Tuning a nanobody against ribosomal RNA large subunit methyltransferase H

The target is ribosomal RNA large subunit methyltransferase H, a bacterial enzyme. The site spans helical stretches, neighbouring strands and a glycine-rich loop.

Target sequence: MKINFVSIESSRPKWAETAFDSYKTKFNKSISVNWTGIKPISRNKNYSVSEVVKKESNLLASKVRQDNFVIALDKGGSELSTERFKVHFDNWISNSKDLSFIIGGPDGLSKALIEKSDFCWSLSNLTFPHSIVPVLALEQIYRVWSITQNHPYHK

Starting nanobody (VHH): EVQLVESGGGLVQAGGSLRLSCAASGFTFSRYDMDWYRQAPGKQRVVVASINRKGNAAYSNSVKGRFTISRDNAKNTVYLQMNSLKPEDTAVYYCAAFPHYDWPSDKGNYWGQGTQVTVSS

Structures and changes in binding are all computational predictions here, and none has been observed experimentally. Residues are numbered sequentially along each chain, not by an antibody scheme. Every swap is made in the nanobody, whose binding loops are CDR1, CDR2 and CDR3, and each design is built from, and compared with, the best design so far.

Problem: What does Ala58Tyr, in CDR2, do to the starting design?

Solution: The modelled interface deteriorates sharply. Alanine rests against target Val87 and Asn91. Tyrosine leaves Val87, reaches Phe69, His88 and Trp92, and hydrogen-bonds to Trp92. Extra contacts need not mean a better fit, and the ring may be too bulky here.

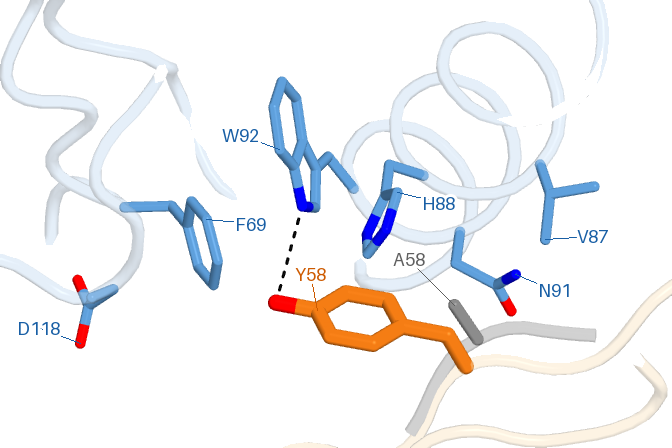
Ala58Tyr near target Val87, Asn91 and Trp92, with the old side chain gray, the new one orange and target residues blue. Each close-up shows one of several predicted models, with close polar atoms joined by dashes; the description keeps to bonds found in a majority of the models.

Problem: How does Asp33Asn, in CDR1, fare?

Solution: It outperforms the start in silico and is carried forward. Both side chains only graze target Phe119, so the contacts do not explain the gain. Perhaps a neutral amide is easier to shield from water than an unpaired charge.

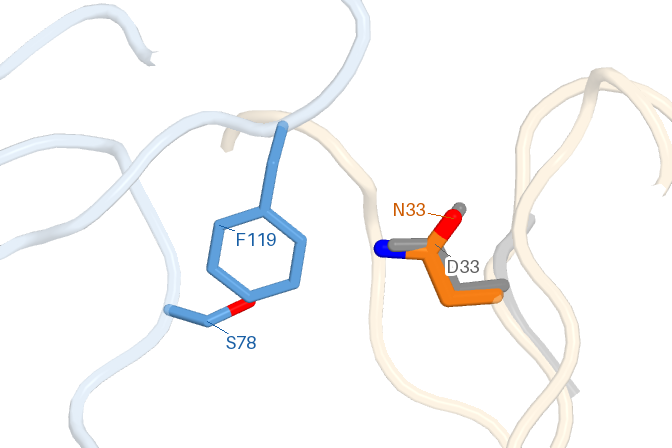
Asp33Asn beside target Ser78 and Phe119.

Problem: What about the same chemistry further along CDR1, Asp35Asn?

Solution: This design underperforms badly in silico. Asp35 forms a salt bridge with target Arg84, whereas the variant cannot be placed reliably on the target. Asparagine has a similar shape, which suggests that the charge is what matters.

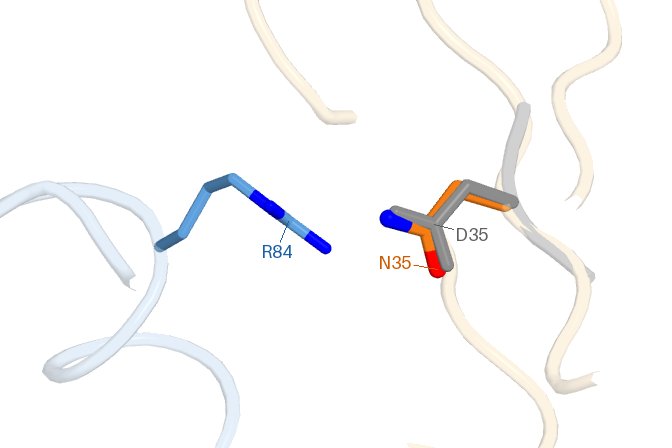
Asp35Asn overlaid on the earlier design's pose, with target Arg84.

Problem: What follows from pairing Phe98Leu and Tyr101Thr in CDR3?

Solution: The modelled interface deteriorates greatly. Phe98 lies against target Arg84, which leucine hardly reaches. Tyr101 hydrogen-bonds to target Asp74 and touches Gly76, Ile114 and Cys120, while threonine only bonds to the Gly76 backbone. Hydrogen bonds also shift elsewhere. Smaller side chains probably fill the surface less well, but neither swap can be blamed alone.

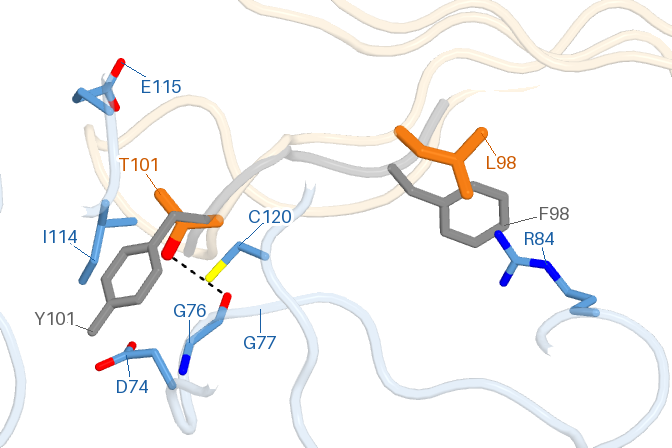
Phe98Leu and Tyr101Thr with target Asp74, Gly76, Arg84 and Ile114.

Problem: How do Arg53His and Ala58Val act together in CDR2?

Solution: They underperform by a wide margin in silico. Arg53 makes a salt bridge with target Glu115 and hydrogen-bonds to the backbone of Glu115 and Ser117. Histidine keeps only the Glu115 backbone bond. Valine touches the same residues as alanine, so the lost arginine is the likelier cause, though other contacts move too.

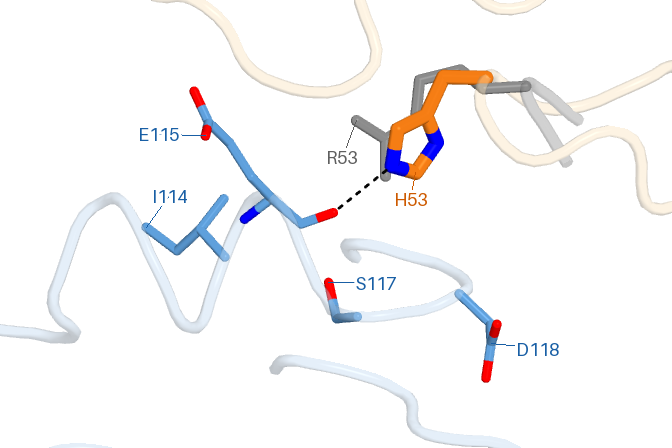
Arg53His near target Glu115 and Ser117.

Problem: What is the effect of Arg31Asn in CDR1?

Solution: The modelled interface holds about level, and the swap is not kept. Arginine's salt bridge with target Glu115 disappears, and asparagine finds no lasting partner. That bridge may be dispensable because binder Arg53 already pairs with the same glutamate.

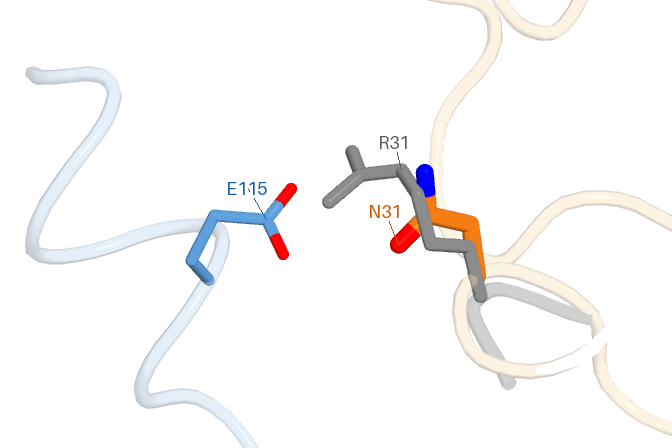
Arg31Asn with target Glu115.

Problem: Where does Asn52Lys, in CDR2, lead?

Solution: It leads to a severe deterioration of the modelled interface. Asn52 hydrogen-bonds to the backbone of target Asp118, but with lysine no dependable arrangement of the complex emerges. A long, charged side chain may not fit where a short amide meets the backbone.

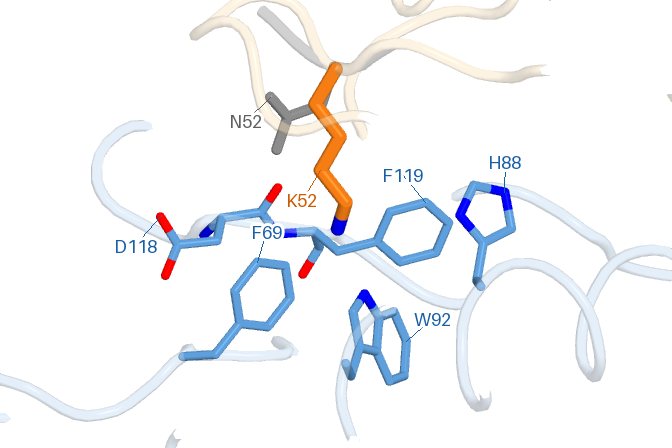
Asn52Lys overlaid on the earlier design's pose, near target Asp118 and Phe119.

Problem: What happens with Asn56Trp in CDR2 plus Tyr101His in CDR3?

Solution: The modelled interface improves, and both swaps join Asp33Asn in the best design so far. Asn56 touches target Phe69, while tryptophan's broad ring also covers Asn95 and Lys97. His101 gives up target Cys120 but preserves the hydrogen bond to Asp74 and contact with Gly76 and Ile114. Nearby, binder Tyr59 replaces Ala57 in bonding to target Asn91. Wider coverage plausibly helps, though the swaps' separate contributions are unknown.

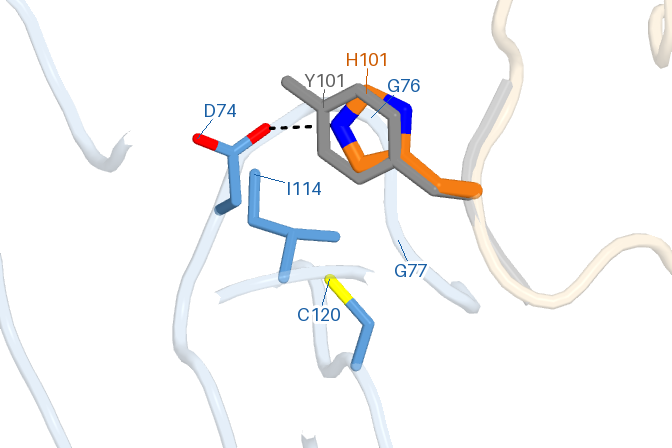
Tyr101His with target Asp74, Gly76, Ile114 and Cys120.

Problem: How does the design respond to His100Ala in CDR3?

Solution: It underperforms heavily in silico. Histidine nestles against target Ile114, Phe119 and Cys120, hydrogen-bonding to Ser117 and the Ile114 backbone. Alanine merely brushes Cys120 and the loop from Gly76 to Ser78. Binder Arg31 and Arg53 also lose their salt bridges, suggesting that the histidine helps seat the other loops.

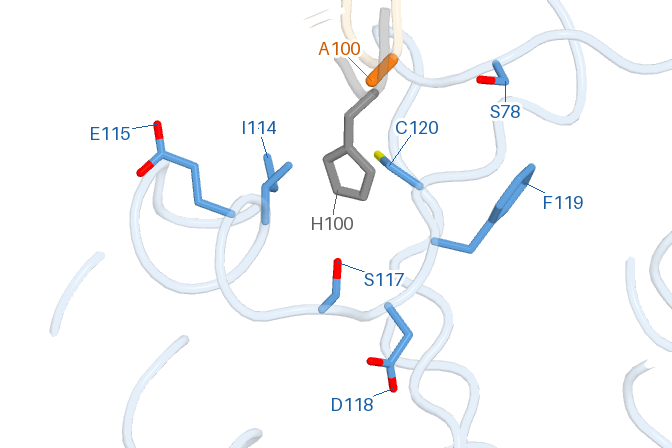
His100Ala among target Ile114, Ser117, Phe119 and Cys120.

Problem: And if Arg53Lys in CDR2 accompanies His100Tyr in CDR3?

Solution: The modelled interface deteriorates. Lysine retains arginine's links to target Glu115 but misses the Ser117 backbone. Tyrosine keeps histidine's packing partners and bonds to the backbone of target Ile114 and Ser117. Meanwhile, binder Arg31 comes close to the similarly charged target Lys111. Repulsion or a subtly altered fit could be responsible, and either swap might cause it.

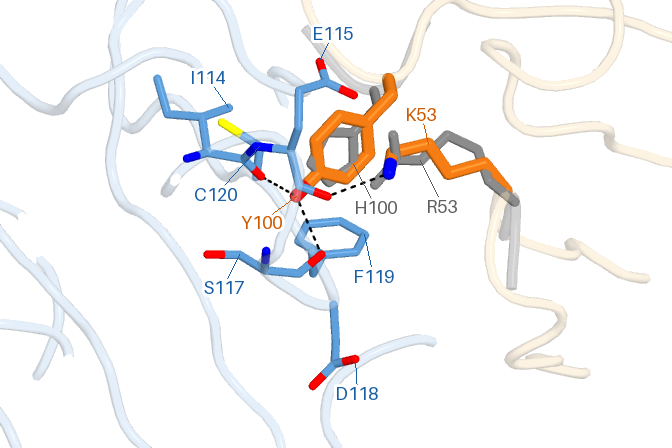
Arg53Lys and His100Tyr with target Ile114, Glu115 and Ser117.

Problem: What comes of combining Arg53His in CDR2 with Phe98Met in CDR3?

Solution: In silico, the pair greatly underperforms the best design so far. His53 again holds only the backbone of target Glu115, losing the salt bridge and the Ser117 bond. Phe98 by now only skims target Arg84, and methionine makes no persistent contact. This points again to arginine's reach and charge, without isolating them.

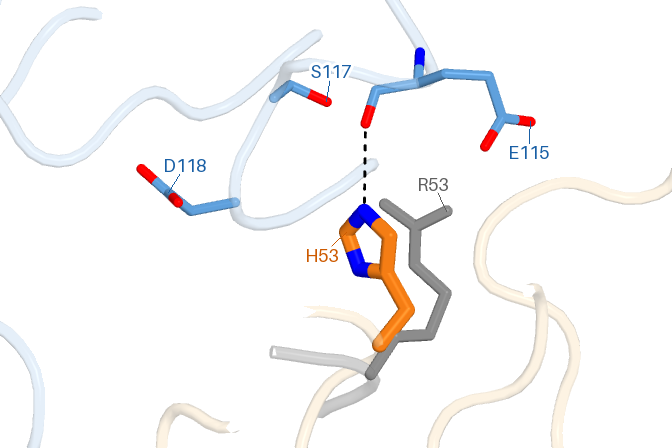
Arg53His beside target Glu115, Ser117 and Asp118.

Problem: How do Trp56Tyr and Ala58Phe, both in CDR2, compare?

Solution: They underperform in silico. Tyr56 stays on target Phe69 and hydrogen-bonds to Lys97, but lacks tryptophan's packing against Asn95 and Lys97. Where Ala58 touches only target Asn91, phenylalanine adds Phe69, His88 and Trp92. That echoes Ala58Tyr, so crowding may contribute alongside the smaller ring at position 56.

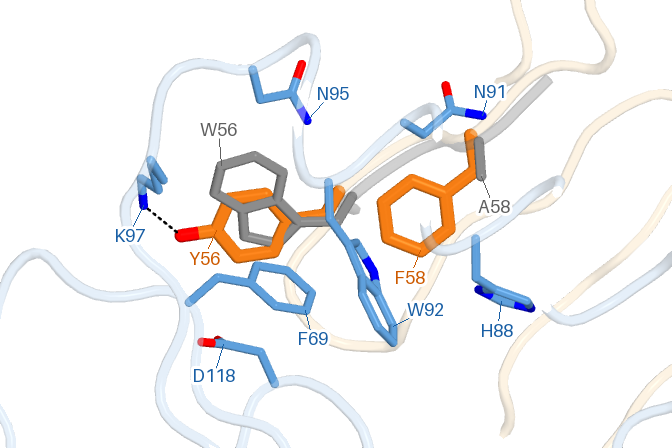
Trp56Tyr and Ala58Phe with target Phe69, Asn91, Trp92 and Lys97.

Problem: What does Trp103His do in CDR3?

Solution: The modelled interface deteriorates steeply. Tryptophan lies across target Lys111, Ile114 and Glu115 and hydrogen-bonds to Glu115. Histidine sustains none of this, presumably because its smaller ring cannot span that helical surface.

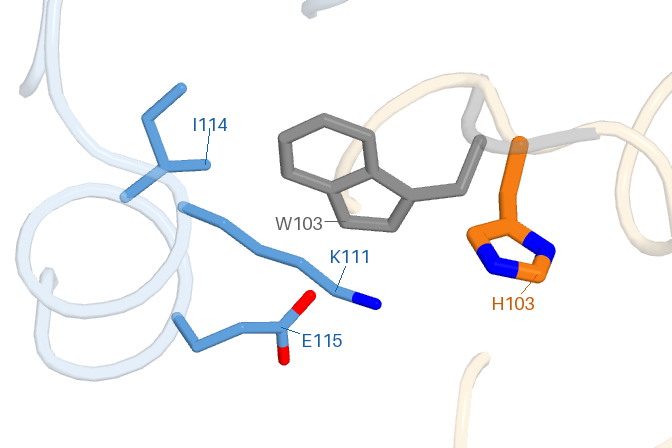
Trp103His near target Lys111, Ile114 and Glu115.

Problem: What about Asp35Trp in CDR1 together with Phe98Ala in CDR3?

Solution: The design underperforms severely in silico. The old residues both meet target Arg84, Asp35 through a salt bridge and Phe98 only faintly, and the variant has no trustworthy placement. Losing the charge would fit the Asp35Asn result, although tryptophan's bulk or the missing phenyl ring could also matter.

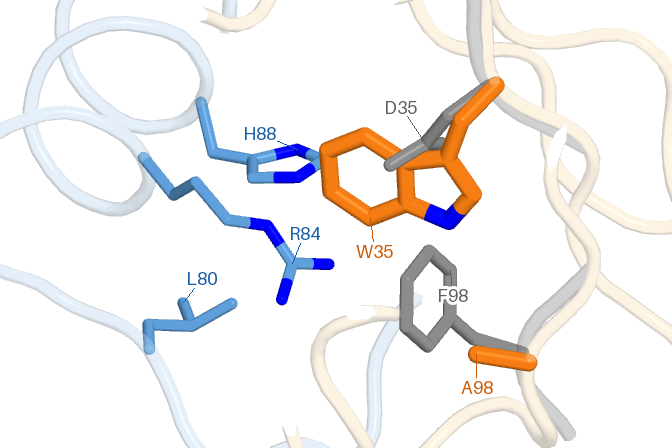
Asp35Trp and Phe98Ala overlaid on the earlier design's pose, with target Leu80, Arg84 and His88.

Problem: How does Tyr59Phe, in CDR2, turn out?

Solution: In silico performance is essentially unchanged, and tyrosine stays. Either residue hydrogen-bonds to target Asn91 through its own backbone, which probably explains why the hydroxyl matters little.

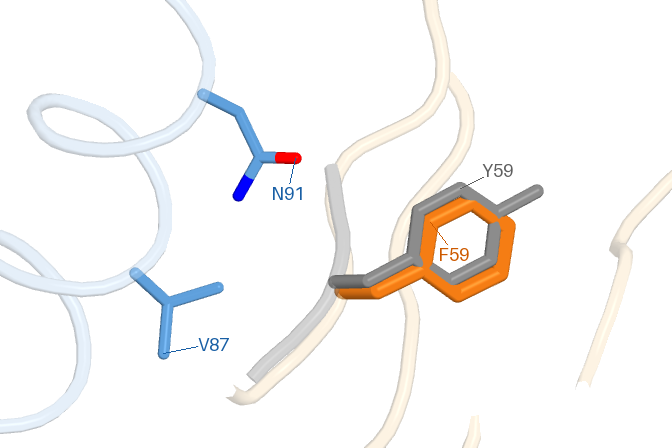
Tyr59Phe beside target Val87 and Asn91.

Problem: What results from Arg31Lys in CDR1 with His100Ala in CDR3?

Solution: A large deterioration of the modelled interface follows. Lys31 fails to keep the salt bridge with target Glu115, and Ala100 again trades histidine's bonds and packing for glancing contacts. Binder Arg53 and Lys54 lose their salt bridges too, despite new hydrogen bonds nearby. Since His100Ala alone is very costly, it probably accounts for most of this.

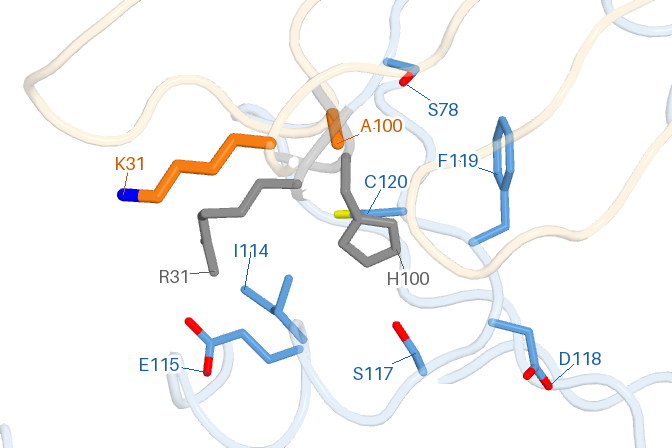
Arg31Lys and His100Ala with target Ile114, Glu115, Ser117 and Cys120.

The best design overall carries Asp33Asn, Asn56Trp and Tyr101His. It outperforms the start in silico, and its interface is predicted with confidence.

Final sequence: EVQLVESGGGLVQAGGSLRLSCAASGFTFSRYNMDWYRQAPGKQRVVVASINRKGWAAYSNSVKGRFTISRDNAKNTVYLQMNSLKPEDTAVYYCAAFPHHDWPSDKGNYWGQGTQVTVSS

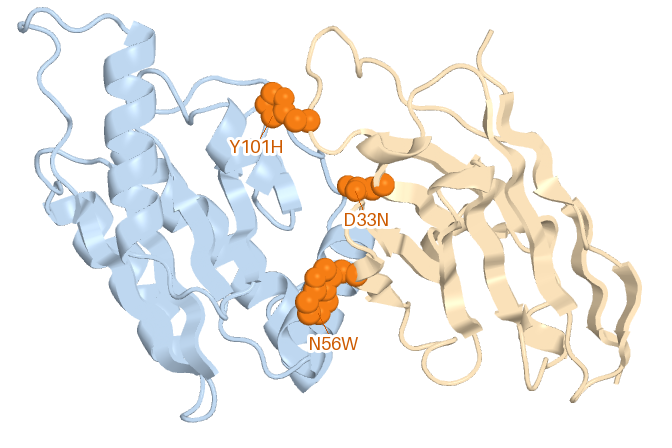
The final complex, with the target pale blue, the binder pale orange and side chains that differ from the start as orange spheres.

What, then, does this target want from a binder? The predictions favor an acidic side chain at binder position 35, facing target Arg84, and a short amide at 52, against the backbone of target Asp118. Along the target stretch from Lys111 to Cys120, they favor a hydrogen-bonding histidine at binder position 100, a broad tryptophan at 103 and, judging from paired swaps, arginine at 53.

They also prefer neutral asparagine to aspartate at binder position 33, and favor tryptophan at 56 combined with histidine at 101, a ring that still bonds to target Asp74. The binder's Arg31 salt bridge and Tyr59 hydroxyl appear optional. For predicted binding, the things to avoid are a bulky ring at 58, lysine at 52, loss of the charge at 35 and smaller side chains at 100 or 103.